The starting design is an antibody Fv directed at the invasion associated locus B (IalB) protein.

Target sequence: MPVLKNTIAPLALMISLVMPAFAQNAQEDDGSYTLQNAPVKREIALMCRFESECFEAESCAETTFSFDLKGRAGGLTATDMAVEVAMVSEIGDATLIGVRSGSAMSLSGGAFDARHLLTIAEGGAARYTLHYADGPMAISYLGACE

Starting design: VH: QVQLQESGPGLVKPSETLSLTCTVSGFSADENALHWVRQAPGKGLEWLGVIRLFGRTYYNTPFTSRLTISVDTSKNQFSLKLSSVTAADTAVYYCARPKNSYLDHWGQGTLVTVSS VL: EIVLTQSPDFQSVTPKEKVTITCRASQSVSKFLHWYQQKPDQSPKLLIKHASTLQSGIPSRFSGSGSGTDFTLTINSLEAEDAATYYCQQTKRYPLTFGQGTKLEIK

In silico complex, binder last:
Amino acid sequence: MPVLKNTIAPLALMISLVMPAFAQNAQEDDGSYTLQNAPVKREIALMCRFESECFEAESCAETTFSFDLKGRAGGLTATDMAVEVAMVSEIGDATLIGVRSGSAMSLSGGAFDARHLLTIAEGGAARYTLHYADGPMAISYLGACE
Amino acid sequence: QVQLQESGPGLVKPSETLSLTCTVSGFSADENALHWVRQAPGKGLEWLGVIRLFGRTYYNTPFTSRLTISVDTSKNQFSLKLSSVTAADTAVYYCARPKNSYLDHWGQGTLVTVSS
Amino acid sequence: EIVLTQSPDFQSVTPKEKVTITCRASQSVSKFLHWYQQKPDQSPKLLIKHASTLQSGIPSRFSGSGSGTDFTLTINSLEAEDAATYYCQQTKRYPLTFGQGTKLEIK
């Protein structure tokens, strides 16, 4: 079921999408939807924990750095969704946006002075990179989210 | 325009609970973390803890059993409660807002004296 | 816990002189080391972030350097208003810690 719905009712046109119901009426799927109004929605709540930290050109070291991700995903299908999450960590908080394909995600965000890039593969393996404009300087982390 | 203001009683009896409020303006409590730092008279700065988004809290080790930091987003206020106080808890208490990890804005501080 | 040790604890200095304050961390904090100034009866004020970046509004006579475990705050040509206590802080990992402070007085 759902996210795979088949509605033949007069509403849908369908076609473009066997739109879910809720709704109610057939919905246009040409980009007029928001995350709050998307036909398929999911909450995101993950904990990411890292084991390796590499600062600039220094040798990589063990770490216990971690952060929470909480937010939402939305799209026309459950397969590919837009994502907006807050990342909450001991080094700062940021809004990350991006896309989810299956259970994999590619997210980025932050402000001018600190940019974040996070990739989560199927199965949860994660790569996180943070660039500070100060310096500049870069830090990379290897770990997983679940 | 960012401002933080600590408030609370200046005198607390031993064994009671110290309770402080940090009222903030120029930023939203539901989108920002808030740290608490104290300074005993004539001493250095001591980090107490932080509340981050979604209510996640982290406390300095000596305070994990006595300290509670909380937020009321509808009032744009953060709170600190420290239970079972002694004279060693006499200090100026500061709230401070982080940017990235450093504390770029501080309240003016409020002195709390623990005295019998 | 990462301990930060500042040196010296106290220094009496003549205006116009160069002042150097050090901060040593018990383990690497990369560049997650910041400096604050606190004048008597005032809140701390951020001076330097990420070891060497001057905060907006801070005079250019202040500078910072270092990475890893050894850090330095420098005041070139000290002015009377620089009499204060200076603290380093690490934010690489919780619990966040401050150095014990360095008090500067004007001769």
């Amino acid at each position: 079921m759902p996210v795979l719905k088949n509605t033949i009712a007069p509403l849908a046109l369908m076609i473009s999408l066997v739109m879910p119901a809720f709704a109610q009426n057939a919905q246009e799927d040409d980009g007029s939807y928001t995350l709050q109004n998307a036909p398929v929605k999911r909450e995101i709540a993950l904990m990411c924990r890292f084991e390796s930290e590499c600062f600039e050109a220094e040798s990589c070291a063990e770490t216990t750095f971690s952060f929470d991700l909480k937010g939402r995903a939305g799209g026309l299908t459950a397969t590919d969704m837009a994502v907006e999450v807050a990342m909450v960590s001991e080094i700062g908080d940021a809004t990350l946006i991006g896309v989810r394909s299956g259970s994999a995600m590619s997210l980025s965000g932050g402000a001018f002075d600190a940019r974040h890039l996070l990739t989560i593969a199927e199965g949860g393996a994660a790569r996180y990179t943070l660039h500070y404009a100060d310096g500049p300087m870069a830090i990379s982390y290897l770990g997983a989210c679940e | 325009q960012v401002q933080l203001q600590e408030s609370g009683p200046g005198l607390v009896k031993p064994s009671e609970t110290l309770s402080l409020t940090c009222t903030v303006s120029g930023f939203s409590a539901d989108e920002n973390a808030l740290h608490w730092v104290r300074q005993a008279p004539g001493k250095g700065l001591e980090w107490l803890g932080v509340i981050r988004l979604f209510g996640r809290t982290y406390y300095n080790t000596p305070f994990t059993s006595r300290l509670t930091i909380s937020v009321d987003t509808s009032k744009n206020q953060f709170s600190l409660k420290l239970s079972s106080v002694t004279a060693a808890d006499t200090a100026v208490y500061y709230c401070a807002r982080p940017k990235n990890s450093y504390l770029d804005h501080w309240g003016q501080g409020t002195l709390v004296t623990v005295s019998s | 816990e990462i301990v930060l040790t500042q040196s010296p604890d106290f220094q009496s200095v003549t205006p116009k002189e160069k002042v150097t304050i050090t901060c040593r961390a018990s383990q690497s904090v990369s560049k997650f080391l910041h400096w604050y100034q606190q004048k008597p009866d005032q809140s701390p004020k951020l001076l330097i972030k990420h070891a060497s970046t001057l905060q907006s509004g801070i005079p250019s006579r202040f500078s910072g350097s270092g990475s890893g475990t050894d850090f330095t705050l420098t005041i070139n040509s000290l002015e009377a208003e620089d009499a204060a206590t200076y603290y380093c802080q690490q934010t690489k990992r919780y619990p966040l810690t401050f150095g014990q402070g360095t008090k500067l007085e004007i001769k």

Binder residues are marked HC (heavy chain) or LC (light chain), and unmarked residues belong to the target. Numbering runs sequentially along each chain and follows no antibody scheme. All structures and binding outcomes here come from computation, and none has been measured.

In the starting model, CDR-H2 lies against target strands around V88, with salt bridges from HC R52 to D93 and HC R56 to D68. CDR-H3 meets the loop residues I91 and D113. The light chain covers F55, Y132, M137 and I139, and LC K92 pairs with E53. Each mutant is built on the best design so far, called the working design.

## Mutant 1: HC K99Y

How does the HC K99Y mutant bind compared with the starting design?

Prediction: It binds more weakly.

HC K99 forms a salt bridge with D113, whereas the neutral tyrosine only grazes D93. The binder shifts: HC R52 trades its bonds to S89 and D93 for a salt bridge with D68, and HC D30 picks up K70. These new contacts apparently do not make up for the losses, and the lysine stays.

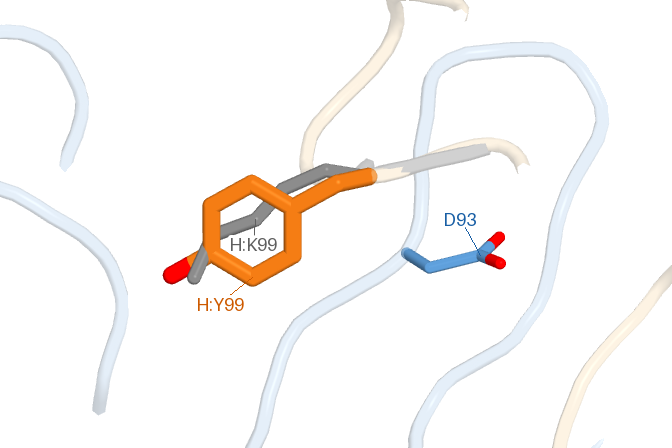
HC K99Y near D93, with the old binder laid onto the new pose (old side chain gray, new one orange, target residues blue). Each close-up shows one of several predicted models, with close polar atoms joined by dashes; some don't hold up in repeat predictions, and the text doesn't count them.

## Mutant 2: HC R56Y

Does HC R56Y sacrifice binding strength?

Prediction: No, strength is roughly preserved.

This CDR-H2 arginine forms a salt bridge with D68. Tyrosine instead rests against D68, K70 and V88 and hydrogen-bonds to K70. Elsewhere, a backbone hydrogen bond to I91 disappears and one from LC Y94 to E90 appears. The exchanges seem to cancel, and the substitution is not kept.

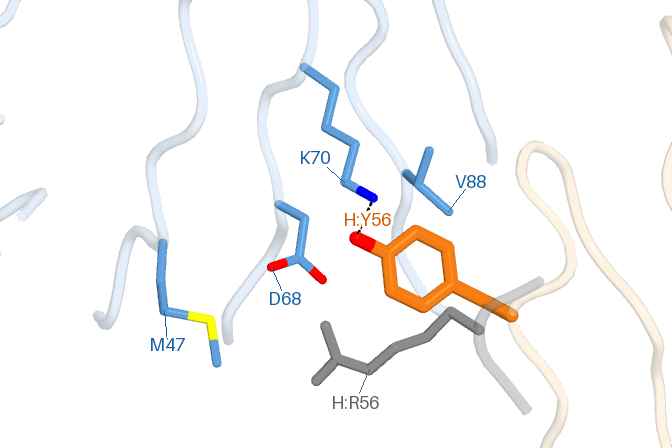
HC R56Y with target M47, D68, K70 and V88.

## Mutant 3: LC T53N and LC K92Y

What verdict would you give LC T53N with LC K92Y?

Prediction: Unfavourable; binding goes down.

In CDR-L2, LC N53 hydrogen-bonds to the backbone of D134, where threonine made a packing contact. In CDR-L3, LC Y92 replaces the E53 salt bridge with hydrogen bonds to E53 and T63. The pose shifts, breaking the bonds from HC N100 to D113 and LC H50 to D134. The lost charge pair may matter, but neither substitution is tested alone. Both are dropped.

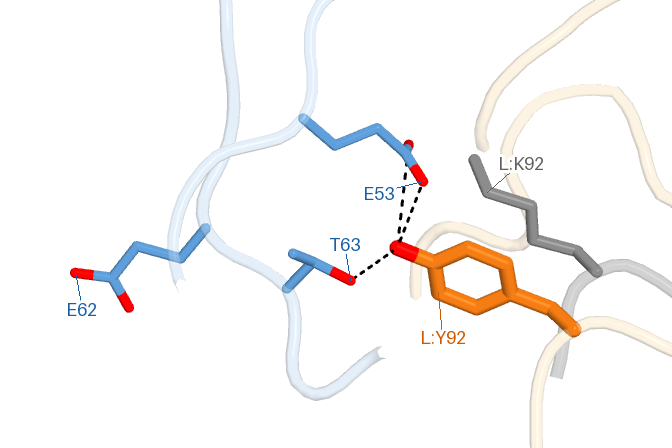
LC K92Y with target E53, E62 and T63.

## Mutant 4: HC R52T

HC R52T would impair recognition of the target. True?

Prediction: Not true; recognition improves.

The CDR-H2 arginine bonds to D93 and the S89 backbone, while the shorter threonine simply nestles against S89 and E90. The binder resettles, giving up some packing by HC L53 and HC F54 but engaging CDR-H1: HC D30 pairs with K70, HC E31 touches A86, and HC H35 hydrogen-bonds to the E90 backbone. A smaller side chain probably allows a fit worth more than the lost salt bridge. HC R52T joins the working design.

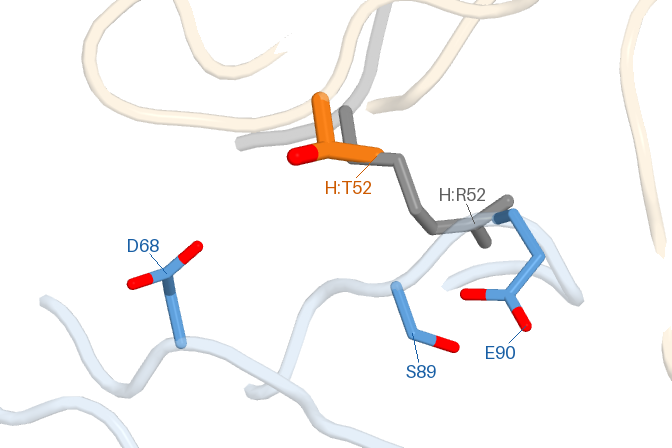
HC R52T with target D68, S89 and E90, the old binder laid onto the new pose.

## Mutant 5: HC N100S and LC K92H

Is HC N100S with LC K92H an upgrade?

Prediction: No, a large downgrade.

In CDR-H3, HC N100 bonds to the I91 backbone and D113 and lies against Y132, while LC K92 pairs with E53. Serine has less reach and histidine is mostly uncharged, so either could weaken an anchor. The mutant has no reliable pose to check this against, and both substitutions are discarded.

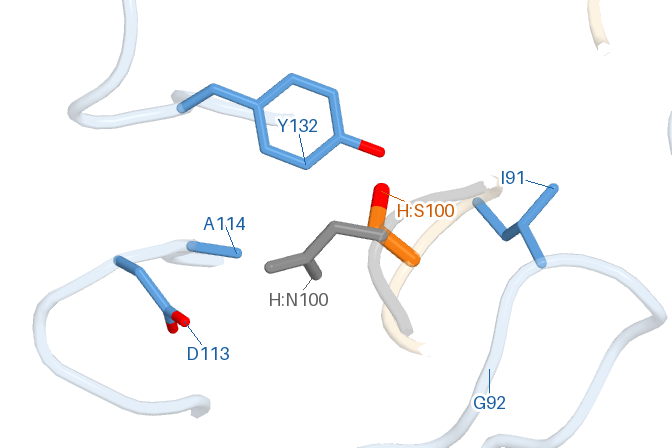
HC N100S laid onto the earlier pose, with target I91, D113 and Y132.

## Mutant 6: HC P98H

How does the HC P98H mutant bind compared with the working design?

Prediction: It binds far more weakly.

HC P98 sits against the loop of E90, I91 and G92. With histidine, the binder cannot be placed with confidence. Proline's compact, rigid ring may both fit this spot and hold CDR-H3 in shape, and it is retained.

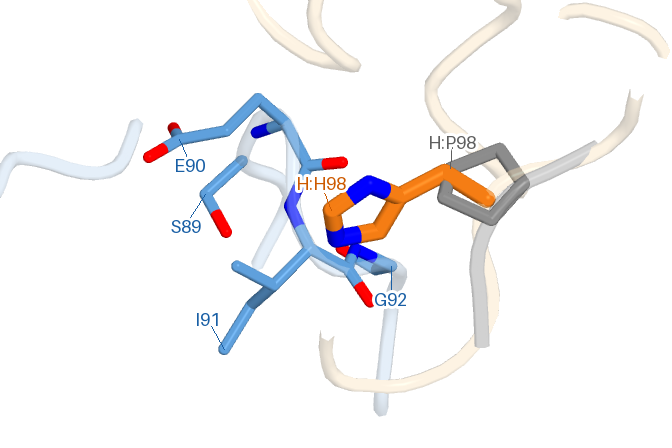
HC P98H laid onto the earlier pose, with target S89, E90, I91 and G92.

## Mutant 7: LC S30M

Does LC S30M sacrifice binding strength?

Prediction: Yes, strength is lost.

In CDR-L1, serine touches F55 and hydrogen-bonds to E58. Methionine spreads over E53, F55 and I139 but lacks the hydroxyl for that bond. The pose also shifts, undoing the CDR-H1 contacts gained with HC R52T. Extra local packing seems to come at a cost across the interface, so serine stays.

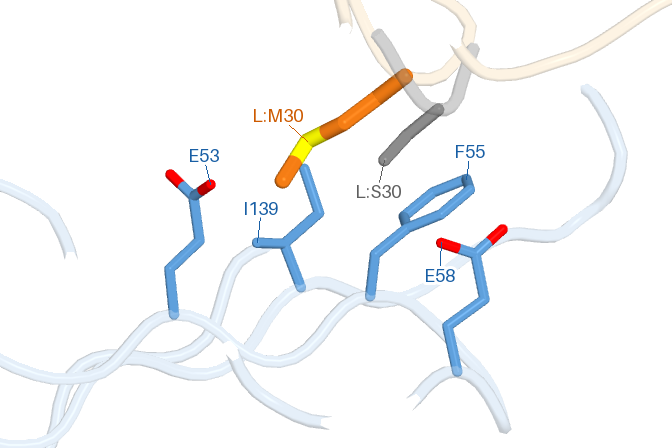
LC S30M with target E53, F55, E58 and I139.

## Mutant 8: HC A33D and LC H50F

What verdict would you give HC A33D with LC H50F?

Prediction: Very unfavourable; binding falls sharply.

HC A33 in CDR-H1 lightly brushes V88, S89 and E90. The mutant adopts a different pose, in which the aspartate only skims V3. In CDR-L2, LC F50 keeps histidine's packing against Y132, D134 and M137 but loses the hydrogen bond to D134. That loss, or repulsion between the aspartate and E90, could be responsible. Neither substitution is kept.

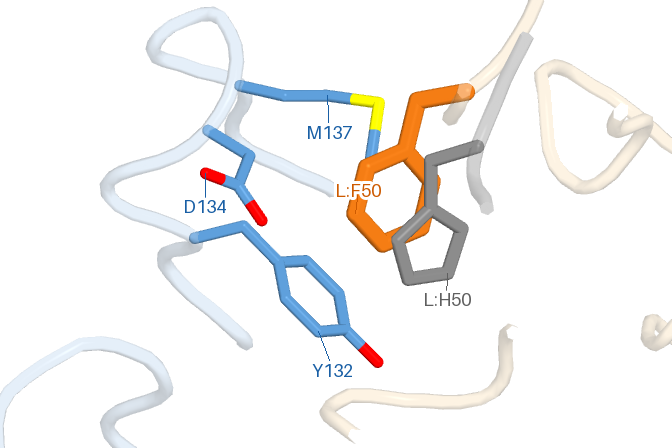
LC H50F with target Y132, D134 and M137.

## Mutant 9: HC D30S

HC D30S would impair recognition of the target. True?

Prediction: Not true; recognition stays about steady.

Serine gives up the salt bridge to K70 but keeps the hydrogen bond made through its own backbone. This suggests that the charge pair contributes little. The working design keeps aspartate.

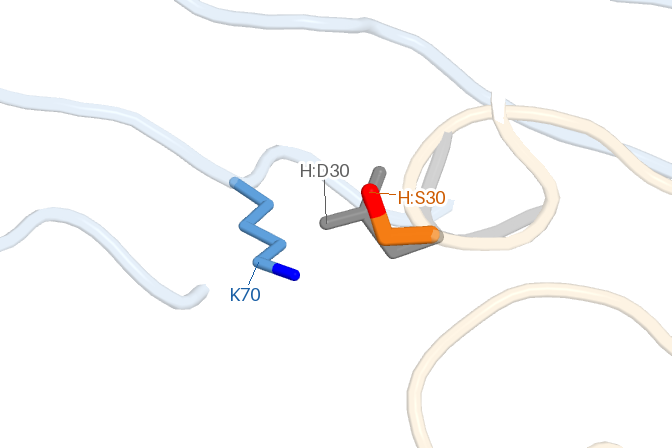
HC D30S with target K70.

## Mutant 10: HC S101W

Is HC S101W an upgrade?

Prediction: No, a steep downgrade.

Tryptophan preserves serine's contacts with I91, adds packing against F65 and Y132, and hydrogen-bonds to Y132. However, HC H35, HC T52 and HC F54 lose their packing against E90, S89 and K70, respectively. The bulky ring in CDR-H3 may prop the other heavy-chain loops away from the target. It is not carried forward.

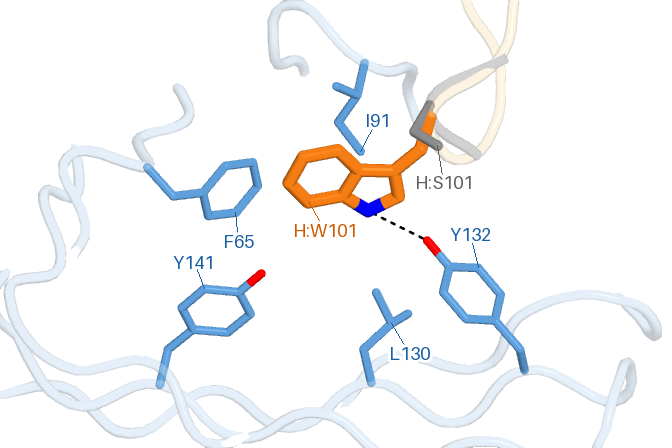
HC S101W with target F65, I91, L130, Y132 and Y141.

## Mutant 11: HC E31K and HC K99R

How does the mutant with HC E31K and HC K99R compare with the working design?

Prediction: It binds much more weakly.

Beforehand, HC E31 touches A86 and HC K99 pairs with D113. One substitution reverses a charge in CDR-H1, and the other keeps a charge but changes its shape. No dependable pose emerges, so contacts cannot explain the drop. Both are set aside.

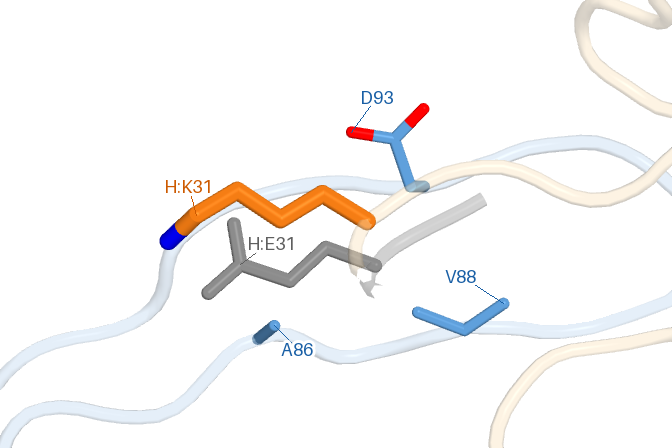
HC E31K laid onto the earlier pose, with target A86, V88 and D93.

## Mutant 12: HC A33K and HC S101F

Do HC A33K and HC S101F together sacrifice binding strength?

Prediction: Yes, a great deal of it.

Both original residues are small and face the stretch from V88 to I91, where HC S101 makes a backbone hydrogen bond. Larger replacements plausibly crowd it, although the mutant's pose is too uncertain to show this and neither can be singled out. The working design is unchanged.

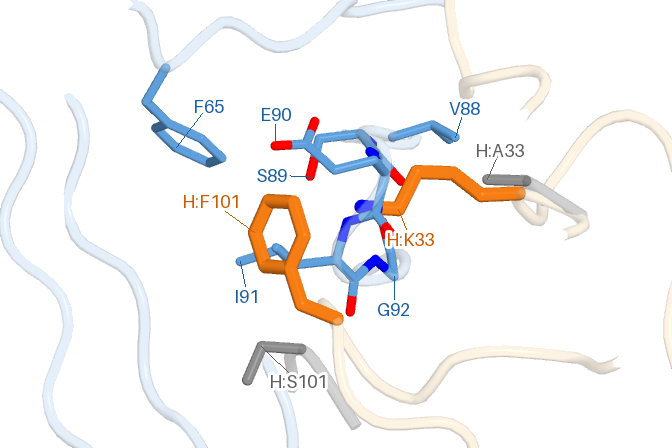
HC S101F and HC A33K laid onto the earlier pose, with target F65 and V88 through G92.

## Mutant 13: HC N100Y

What verdict would you give HC N100Y?

Prediction: Strongly unfavourable; binding goes far down.

Asparagine engages I91, D113 and Y132 at once. Tyrosine yields no trustworthy pose, perhaps because its ring cannot fit where the small amide bonds to D113. Asparagine stays.

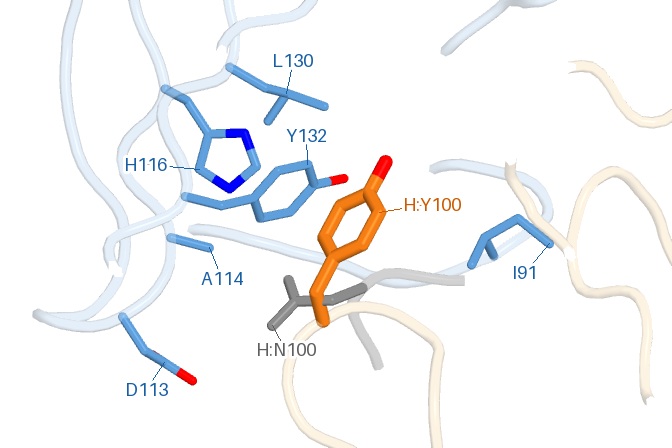
HC N100Y laid onto the earlier pose, with target I91, D113, H116 and Y132.

## Mutant 14: HC S101G and LC T53S

HC S101G with LC T53S would impair recognition. True?

Prediction: Not true; recognition improves.

Glycine loses serine's packing against I91 but keeps the backbone hydrogen bond. LC S53 still touches D134 and now hydrogen-bonds to it, while the framework residue LC K49 gains a salt bridge to the same aspartate. The benefit could come from this polar network, from extra room in CDR-H3, or from both. The pair enters the working design.

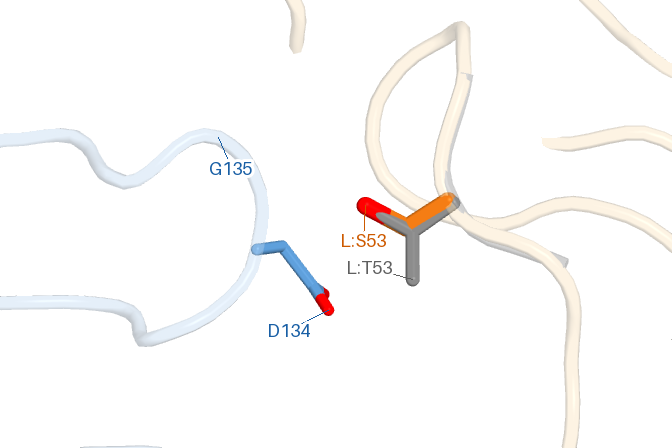
LC T53S with target D134 and G135.

## Mutant 15: HC K99Y

Is HC K99Y an upgrade on the current working design?

Prediction: No, more of a sidegrade.

Tyrosine replaces the D113 salt bridge with packing and a hydrogen bond to that residue, while HC N100 loses its own bond to D113. In mutant 1, tyrosine does not engage D113, so the substitutions adopted since then appear to make it tolerable. Lysine is kept.

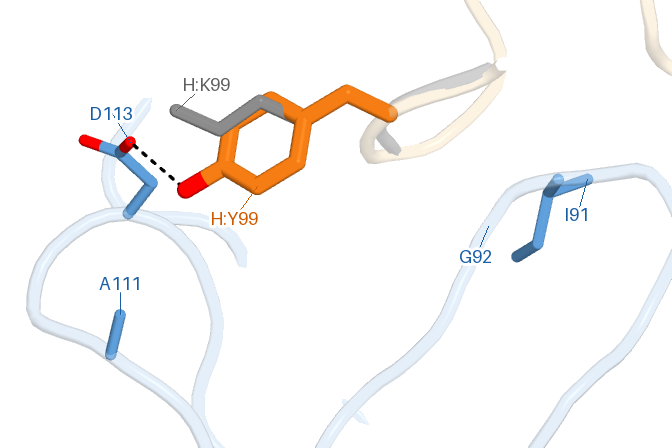
HC K99Y with target I91, G92, A111 and D113.

## What the target wants

The best design carries HC R52T, HC S101G and LC T53S. It is predicted to bind far better than the start, with a confidently modelled interface.

Final design: VH: QVQLQESGPGLVKPSETLSLTCTVSGFSADENALHWVRQAPGKGLEWLGVITLFGRTYYNTPFTSRLTISVDTSKNQFSLKLSSVTAADTAVYYCARPKNGYLDHWGQGTLVTVSS VL: EIVLTQSPDFQSVTPKEKVTITCRASQSVSKFLHWYQQKPDQSPKLLIKHASSLQSGIPSRFSGSGSGTDFTLTINSLEAEDAATYYCQQTKRYPLTFGQGTKLEIK

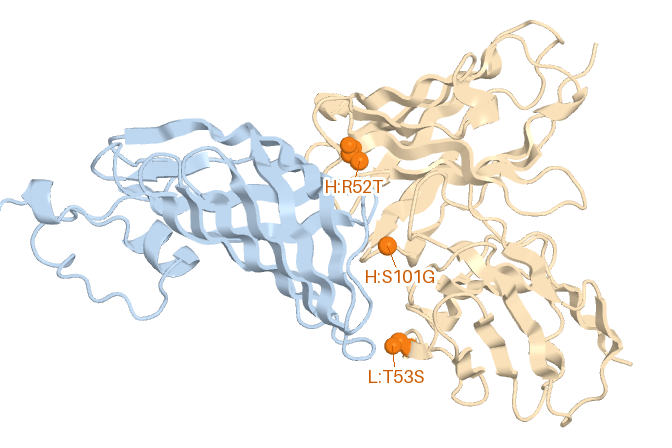
The final complex, with the target pale blue, the binder pale orange and the side chains that differ from the start as orange spheres.

The predictions favor compact side chains against the stretch from V88 to G92: threonine at HC 52, proline at HC 98, glycine or serine at HC 101, and probably alanine at HC 33. HC N100 and HC G101 hold I91 backbone to backbone.

They also favor polar or positive partners for the surrounding acidic residues: HC K99 and HC N100 for D113, LC K49, LC H50 and LC S53 for D134, LC S30 for E58, and LC K92 for E53. Several of these are supported only by contacts or paired substitutions. Not every salt bridge is needed, since HC 30 tolerates serine, HC 56 tolerates tyrosine in the starting design, and HC 99 tolerates it in the final one.

Above all, the predictions argue against bulky rings at HC 98, HC 100 and HC 101, and against gaining local packing at the expense of contacts elsewhere.